A minibinder against a bacterial sulfurtransferase

The target was a sulfurtransferase from Gammaproteobacteria, possibly a single domain of the protein. Its site comprised a loop, the helices on either side of it and a further helical stretch near the C-terminus, and mixed nonpolar patches with histidines and charged side chains.

Target sequence: MTADIAFDAYGFLTDPEAWNEEVAQAIAEKLGLGRLTEDHWNIIGYVREHYLKTGAIHPPEEICHRFHLDKRCIWQLFKGPLELWKVAGLPYPGAEAYTYMADMEPPA

Starting binder, 80 residues: MSIEELLKKRLKEAAKAGRSGYIYAEEVFFEVLKEAGASDEEIDEYFDLVEERMPKKEDEEEERNAKRIEAIFEVVRENQ

Backbone model:
């Protein structure tokens, strides 16, 4: 069981197959999100499934209206796209994707 | 202006601004669909259709990016 759960220097899980809901909840607590709700889990599951299958990173606003939530839901629920990525247990996405997520501001 | 023409224009603008990666292509697509007046449900459907055409992750990143841009245009052409 040693080294099954490893994070890189940026705080991203290095092996997405080591992820589970207890890991996600632990990351969420560390990020100050508290207990993850049904809305959190729906979004996390969607992001994991589509990224691991295709490498796609959907715009946060499109994710939000897909689940019938306010357009700012990623910031409201996760504090931002980077935090969502970390909670979803996805690996470092590369410098371009990292910058995209880090610099993104919530829609007005 | 058609969705396809607007998409070409906005992708060219994004590339000129240094935003030519596959990630910005989807952001541009989302913004174009909103500008064209697509409903939330229509936008979700467009993204689903693009995903259906995506290659699997085994392809190299640059090749995946090219295929994703192609898929976006194919979906737009088929659904106008």
């Amino acid at each position: 069981m040693t080294a099954d759960i490893a994070f890189d220097a940026y705080g991203f899980l290095t092996d997405p197959e080591a992820w589970n809901e207890e890991v996600a909840q632990a990351i969420a607590e560390k990020l100050g999100l508290g207990r993850l709700t049904e809305d959190h889990w729906n979004i996390i599951g969607y992001v994991r499934e589509h990224y691991l299958k295709t490498g796609a990173i959907h715009p946060p606003e499109e994710i939000c209206h897909r689940f019938h939530l306010d357009k700012r839901c990623i910031w409201q629920l996760f504090k931002g796209p980077l935090e969502l990525w970390k909670v979803a247990g996805l690996p470092y996405p590369g410098a371009e994707a990292y910058t995209y997520m880090a610099d993104m501001e919530p829609p007005a | 202006m058609s969705i396809e023409e607007l998409l070409k224009k906005r992708l060219k603008e994004a590339a000129k601004a240094g935003r030519s990666g596959y990630i910005y292509a989807e952001e541009v697509f989302f913004e174009v669909l909103k500008e064209a007046g697509a409903s939330d449900e229509e936008i979700d459907e467009y993204f689903d259709l693009v995903e259906e055409r995506m290659p699997k992750k085994e392809d190299e990143e640059e090749e995946r990016n090219a295929k994703r841009i192609e898929a976006i245009f194919e979906v737009v052409r088929e659904n106008q």

All structures and binding effects described here were computed by a predictive model, not measured.

At the outset, the binder's second helix lay against target residues Ile57, Pro59, Glu61, Glu62, Glu96, Ala97 and Tyr100, while its third helix ran from the target's His65 and Arg66 toward His50. Each mutant was made from and compared with the working design, the best up to that point. Below, replaced residues belong to the binder, and the partners they touch to the target.

The first mutant changed Lys57 to Glu and Arg64 to His. The lysine, in a loop, had rested on Leu52, Thr54 and Gly55, and the arginine, in the fourth helix, had grazed Thr54. The predicted effect was negative. His64 settled against Thr54, but Glu57 found no steady partner, so the lost loop contact may have been responsible.

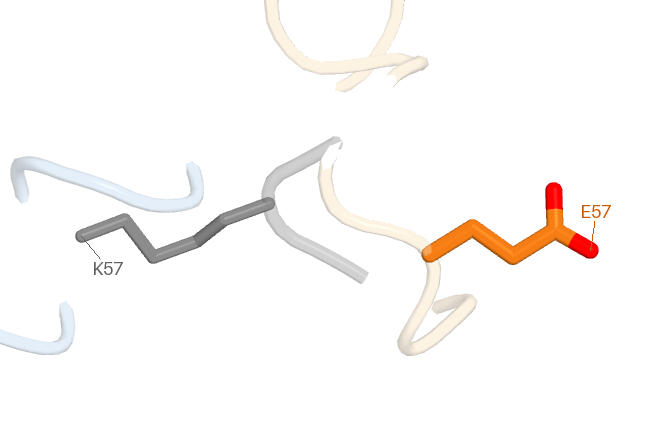
Lys57 to Glu, with the old binder laid onto the new pose, the old side chain gray and the new orange; target residues, elsewhere blue, are too distant to appear. Only one of the repeated predictions is pictured each time, with dashes for its possible hydrogen bonds; some don't hold up in repeat predictions, and the text doesn't count them.

Tyr22 to Phe altered a second-helix residue that lightly touched Gly55 and Ile57. The replacement was predicted to be tolerated, but like the other neutral changes it was not kept. The ring now brushed Glu96 and Ala97, apparently trading one marginal contact for another.

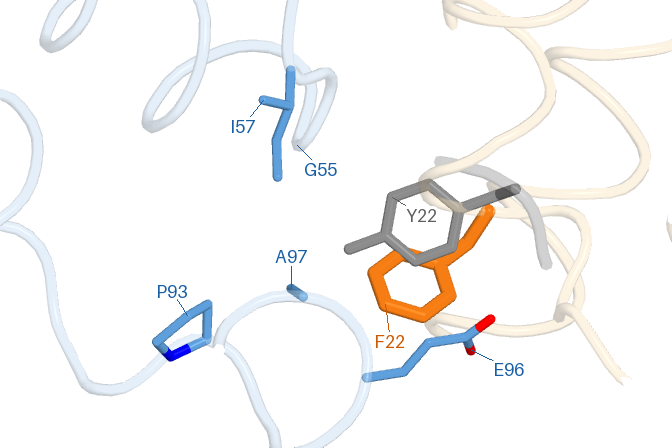
Tyr22 to Phe, with target Gly55, Ile57, Glu96 and Ala97.

In the third helix, Asp40 to Thr changed a residue lying against His65. The calculation favored neither version. Threonine kept the contact, which suggests that it did not require a charge.

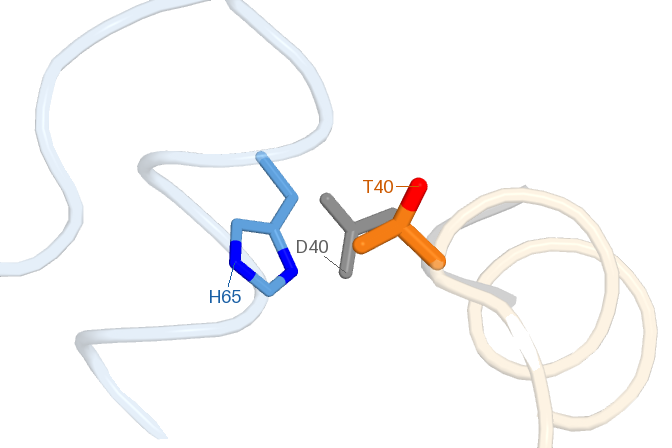
Asp40 to Thr, with target His65.

Tyr24 to Phe removed the hydroxyl from a second-helix ring resting on Glu96 and Tyr100. The predicted effect was neutral. Phenylalanine retained both partners and added Ala97, so the hydroxyl seemed dispensable.

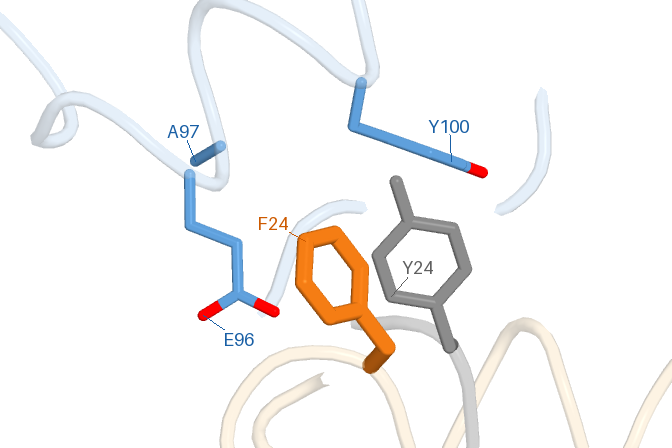
Tyr24 to Phe, with target Glu96, Ala97 and Tyr100.

One turn along, Glu27 to Gln replaced an acid that only skimmed Pro59 and Tyr100. A large predicted gain made this the working design. Glutamine also made only light contact, now including Pro60, while binder Ser20 gained hydrogen bonds to Glu96. Direct contacts hardly explain the gain; removing a negative charge may have eased repulsion from the target's Glu61, Glu62 and Glu96.

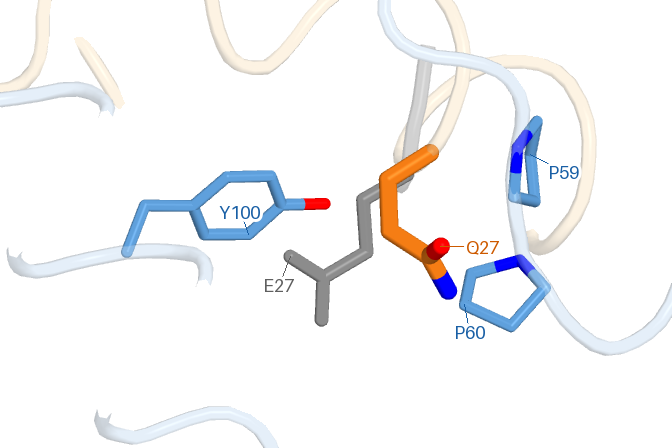
Glu27 to Gln, with target Pro59, Pro60 and Tyr100.

Gln27 to Trp, at that lightly engaged position, was paired with Phe30 to Ile, where the ring had covered Pro59, Glu61 and Glu62. The calculation strongly disfavored the pair. Tryptophan hydrogen-bonded to the Ile57 backbone and reached Tyr100, Met101 and Met104, and isoleucine kept the ring's partners. The added contacts perhaps failed to compensate for the lost amide or the lost flat ring.

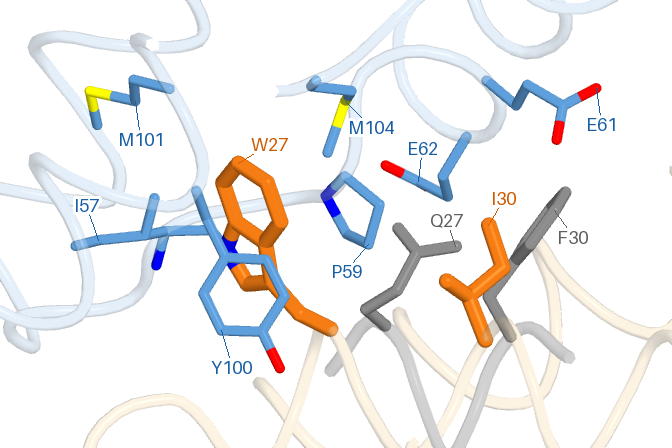
Gln27 to Trp and Phe30 to Ile, with target Ile57, Pro59, Glu61, Glu62 and Tyr100.

Lys34 to Leu and Arg68 to Gln replaced a second-helix lysine salt-bridged to Glu61 and a fourth-helix arginine lying on Thr54 and Ala56. The predicted effect was positive, and both were carried forward. Leu34 merely grazed Glu61, and Gln68 Ala56. The benefit may have been indirect, since binder Gln27 gained a hydrogen bond to Tyr100 and binder Phe30 reached His65.

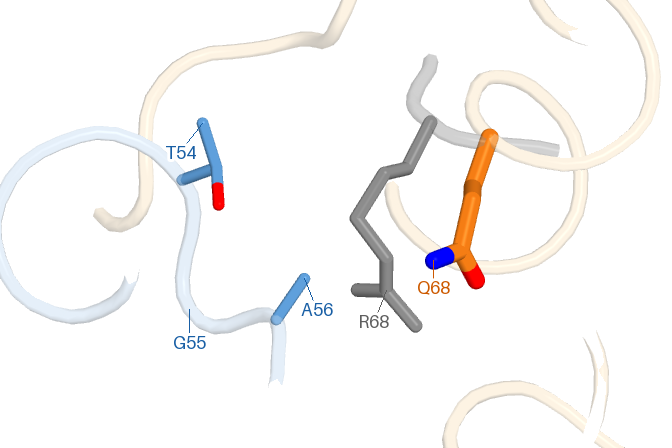
Arg68 to Gln, with target Thr54, Gly55 and Ala56.

The next mutant combined Ile23 to Pro, Phe29 to Leu and Gln68 to Arg. Ile23 had contacted Glu96, Ala97 and Tyr100, Phe29 had no steady partner, and Gln68 had brushed Ala56. Superior by the score, this became the working design. Pro23 fitted against Ile57, Glu96 and Tyr100, Leu29 stayed off the interface, and Arg68 hydrogen-bonded to the backbone of Thr54 and Gly55. Binder Tyr22 and Asn65 gained hydrogen bonds to the Ile57 backbone and Glu96, respectively. Proline is readily accommodated near the start of a helix, and a better grip on the target loop plausibly helped, but no replacement was isolated.

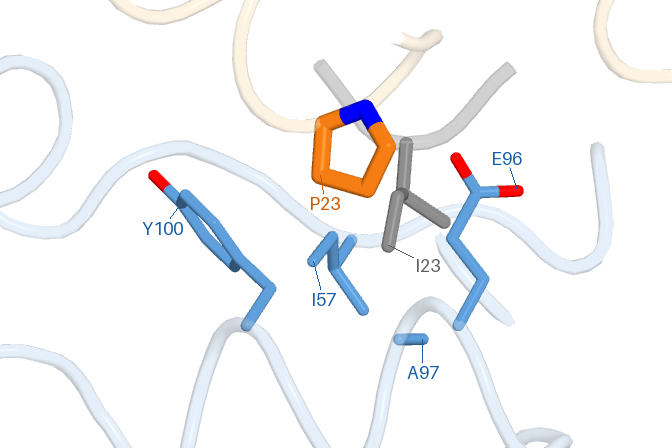
Ile23 to Pro, with target Ile57, Glu96, Ala97 and Tyr100.

Glu26 to Trp enlarged a second-helix residue that lay on Pro59. This was predicted to be damaging. The indole spread along Ala56, Ile57, His58 and Pro59, but binder Tyr22 left Ala56 and binder Pro23 left Ile57, suggesting that its bulk displaced its neighbors.

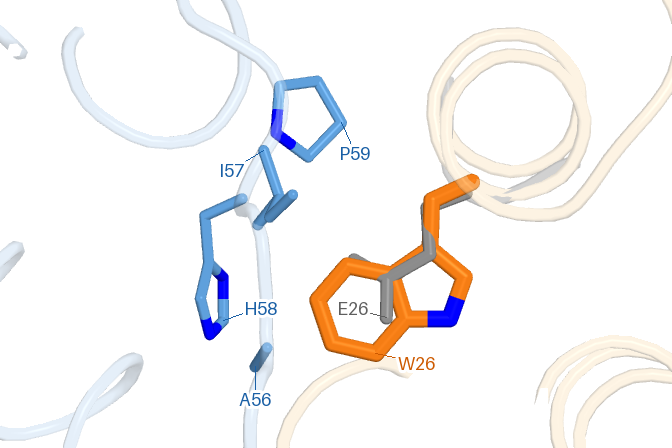
Glu26 to Trp, with target Ala56, Ile57, His58 and Pro59.

Pro23 to Phe, Phe30 to Leu and Asp48 to Glu came together. The proline had touched Ile57, Glu96 and Tyr100, the phenylalanine Glu61, Glu62 and His65, and the aspartate had formed a salt bridge with Arg66. The predicted loss was large. Phe23 kept the proline's partners, but Leu30 and Glu48 made only glancing contacts, so a looser hold on the target helix bearing Arg66 was a likely cause.

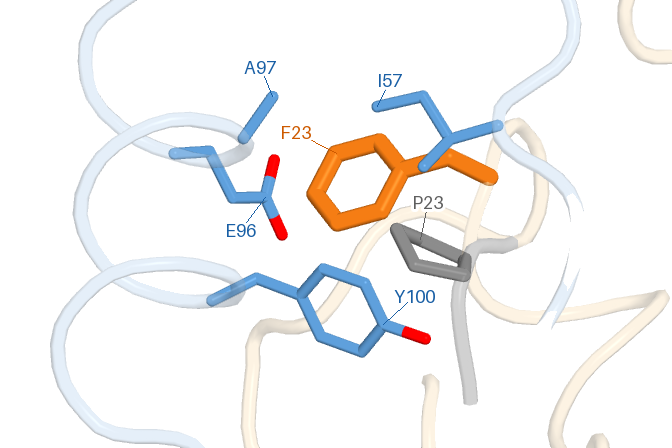
Pro23 to Phe, with target Ile57, Glu96, Ala97 and Tyr100.

Asp48 to Glu was then made alone, lengthening the third-helix partner of Arg66. The predicted effect was negative, though less so than for the triple mutant. The salt bridge survived, but a backbone hydrogen bond between binder Asp44 and target Arg66 disappeared. The extra methylene probably disturbed the local geometry.

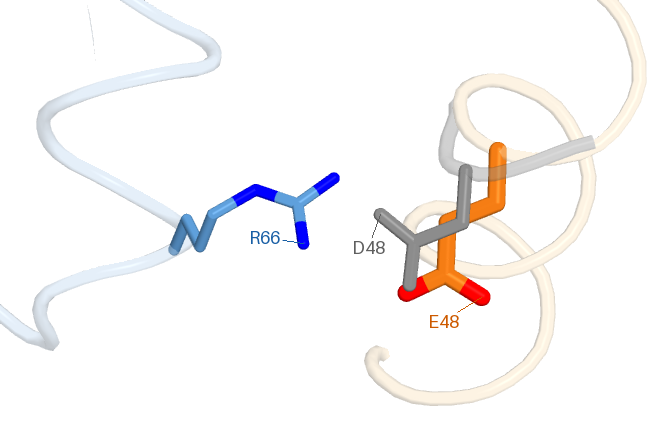
Asp48 to Glu, with target Arg66.

Tyr22 to Glu, Asn65 to Leu and Arg68 to Asp replaced residues hydrogen-bonded, respectively, to the Ile57 backbone, Glu96, and the backbone of Thr54 and Gly55. The mutant was far inferior by the score. Glu22 only skirted Gly55 and Ala56, and the other two lost steady contact. Carboxylates cannot donate hydrogen bonds to backbone carbonyls, nor leucine to a glutamate, which may explain the result.

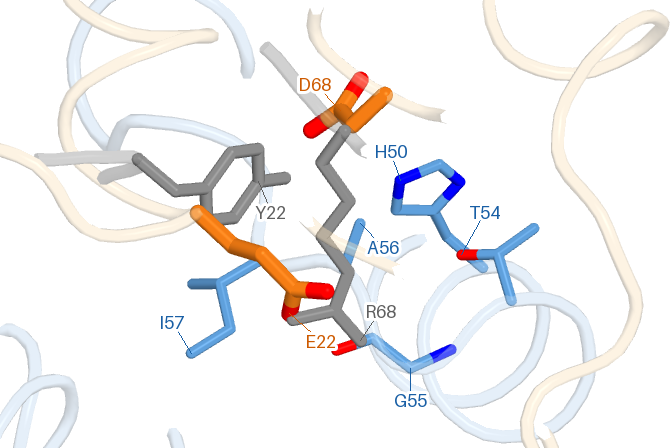
Tyr22 to Glu and Arg68 to Asp, with target Thr54, Gly55, Ala56 and Ile57.

Another mutant joined Tyr24 to Arg, Gln27 to Lys and, in the third helix, Phe47 to Tyr. Tyr24 had rested on Tyr100, Gln27 on Pro59 and Tyr100, and Phe47 on Pro59 and Glu62. The calculation disfavored it. Arg24 stayed on Tyr100, Lys27 reached Met104 but lacked the hydrogen bond to Tyr100, and Tyr47 exchanged Pro59 for His58. Binder Asn65 also lost its bond to Glu96, so weakened polar pairing may have contributed.

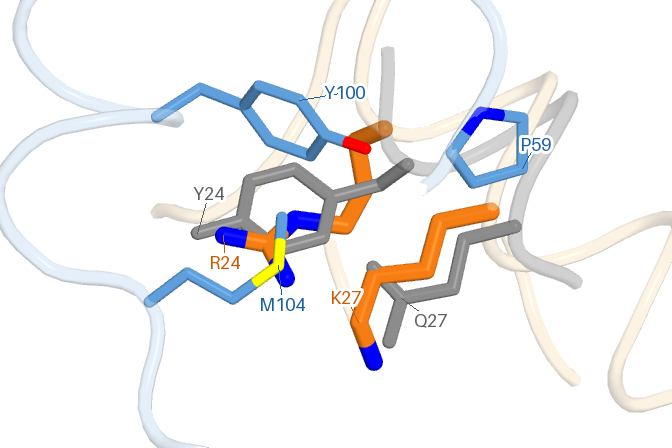
Gln27 to Lys and Tyr24 to Arg, with target Pro59, Tyr100 and Met104.

Phe30 to Ile and Phe47 to Trp altered two rings that together covered Pro59, Glu61, Glu62 and His65. The combination was predicted to be highly damaging. Ile30 touched Pro59 and Glu62 but no longer Glu61 or His65, while Trp47 added His58. Shrinking one side chain and enlarging the other probably spoiled their joint fit.

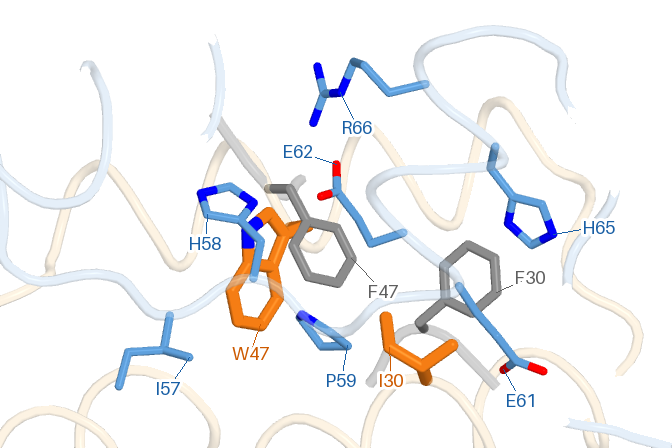
Phe30 to Ile and Phe47 to Trp, with target His58, Pro59, Glu61, Glu62 and His65.

Tyr24 to His and Gln27 to Tyr, both at contacts with Tyr100, accompanied Met54 to Leu, at a loop position lying on Thr54 and Ala56. A large predicted loss followed. His24 and Tyr27 still met Tyr100, but the glutamine's hydrogen bond and Pro59 contact were gone, and Leu54 retained only Ala56. Any of these lost contacts could have mattered.

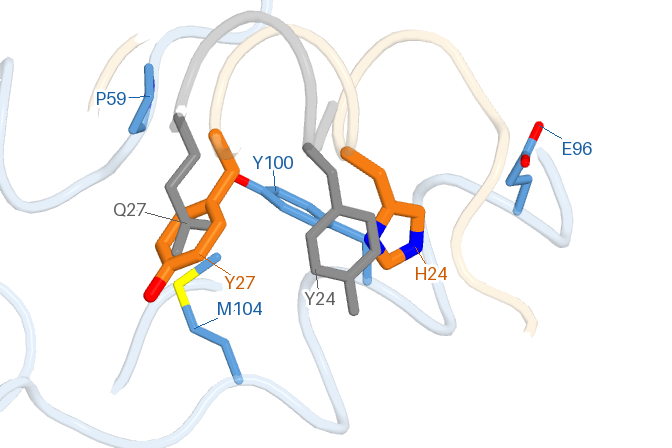
Gln27 to Tyr and Tyr24 to His, with target Pro59, Glu96, Tyr100 and Met104.

Tyr24 to His, at the ring resting on Tyr100, was next made by itself. It was predicted to be tolerated. Histidine kept that contact, pointing to positions 27 or 54 as the source of the preceding loss. Binder Gln27 switched its hydrogen bond from Tyr100 to Glu61, so its exact partner seemed flexible.

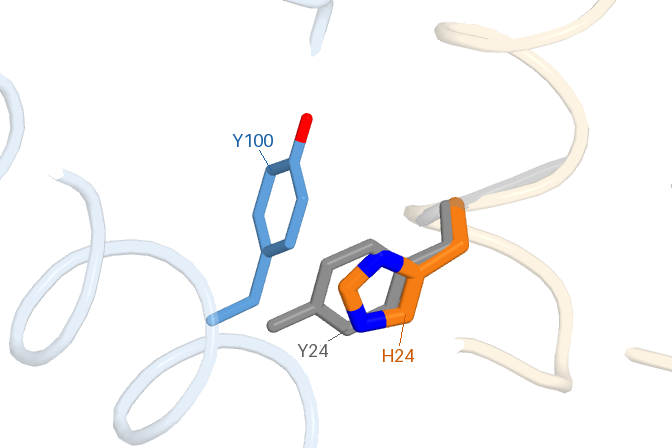
Tyr24 to His, with target Tyr100.

Gln27 to Glu, Leu49 to Glu and Asn65 to Leu changed the hydrogen-bond partners of Tyr100 and Glu96, along with a third-helix leucine without steady target contact. The predicted effect was strongly negative. Glu27 remained on Pro59 and Tyr100 without the hydrogen bond, and Glu49 and Leu65 had no steady partners. Added negative charge and the missing bonds were both plausible causes.

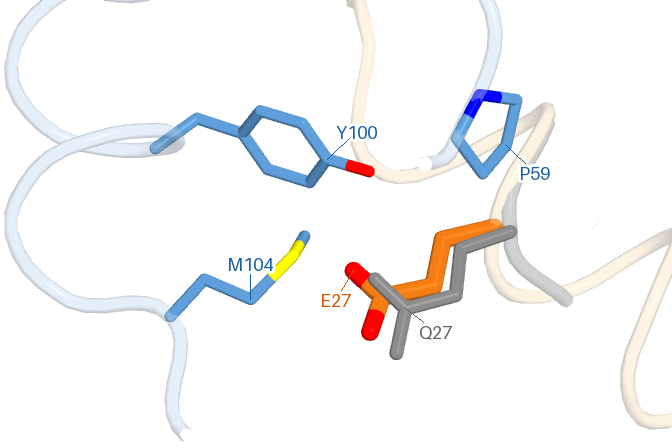
Gln27 to Glu, with target Pro59, Tyr100 and Met104.

Pro23 to Ile and Phe30 to His replaced the proline on Ile57, Glu96 and Tyr100 and the ring on Glu61, Glu62 and His65. By the score, the pair was far inferior. Ile23 traded Ile57 for Ala97, His30 traded His65 for Pro59, and binder Tyr22 lost its bond to the Ile57 backbone. A shifted helix or the more polar ring may have been at fault.

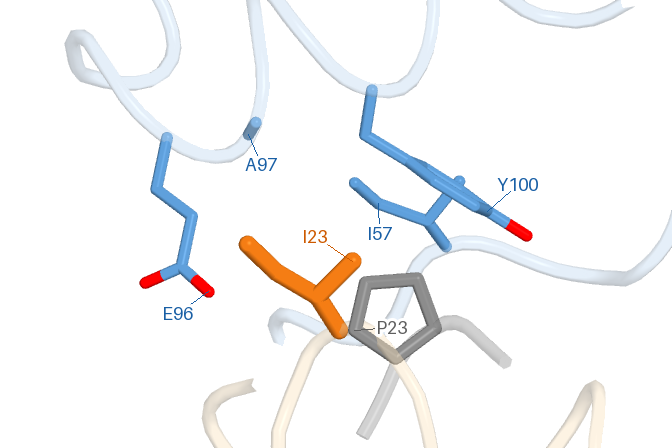
Pro23 to Ile, with target Ile57, Glu96, Ala97 and Tyr100.

Glu26 to Pro, Gln27 to Glu and Glu70 to Asp were also combined. Glu26 had touched Pro59, Gln27 both Pro59 and Tyr100, and Glu70, in the fourth helix, nothing steadily. The calculation strongly disfavored this mutant. The packing partners persisted, but the hydrogen bond to Tyr100 did not. The restored charge at 27 probably hurt, and a proline further into the helix may have strained it.

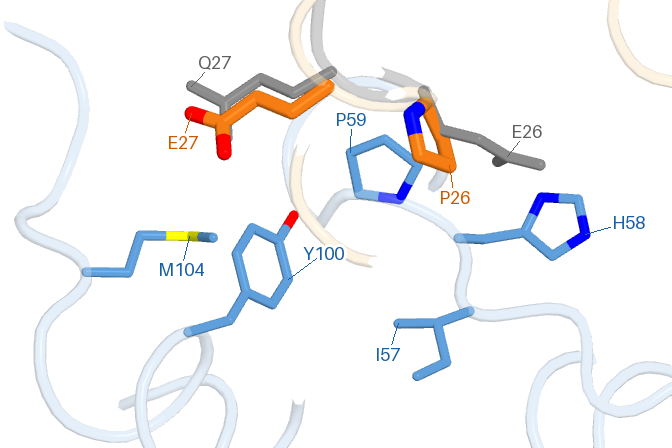
Gln27 to Glu and Glu26 to Pro, with target Ile57, His58, Pro59 and Tyr100.

The best design overall was the eighth mutant, carrying Ile23 to Pro, Glu27 to Gln, Phe29 to Leu and Lys34 to Leu, with Arg68 restored. It was far superior to the start by the score, and its interface was predicted with confidence.

Final sequence: MSIEELLKKRLKEAAKAGRSGYPYAEQVLFEVLLEAGASDEEIDEYFDLVEERMPKKEDEEEERNAKRIEAIFEVVRENQ

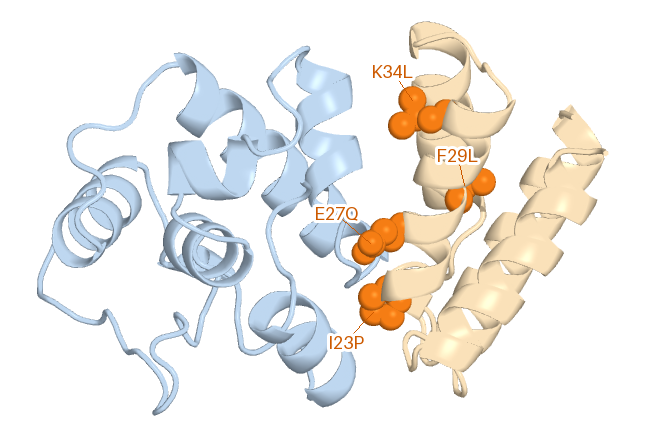
The final complex, with the target pale blue, the binder pale orange and side chains that differ from the start as orange spheres.

Against this target, the predictions most clearly favored neutral glutamine over glutamate at binder position 27, beside Pro59 and Tyr100, and the shorter aspartate over glutamate at 48, facing Arg66. On the less direct evidence of combined replacements, they favored proline at 23, phenylalanines at 30 and 47 over the surface from Pro59 to His65, lysine at 57 against the target loop, and hydrogen-bond donors at 22, 65 and 68 for that loop's backbone and Glu96. Position 24 accepted other aromatic rings, position 40 accepted threonine, and the salt bridge from 34 appeared dispensable. The calculation disfavored tryptophan at 26, along with mutants that put large rings at 27, replaced Phe30 or brought new acids to the target loop. Extra contacts alone did not assure a predicted gain.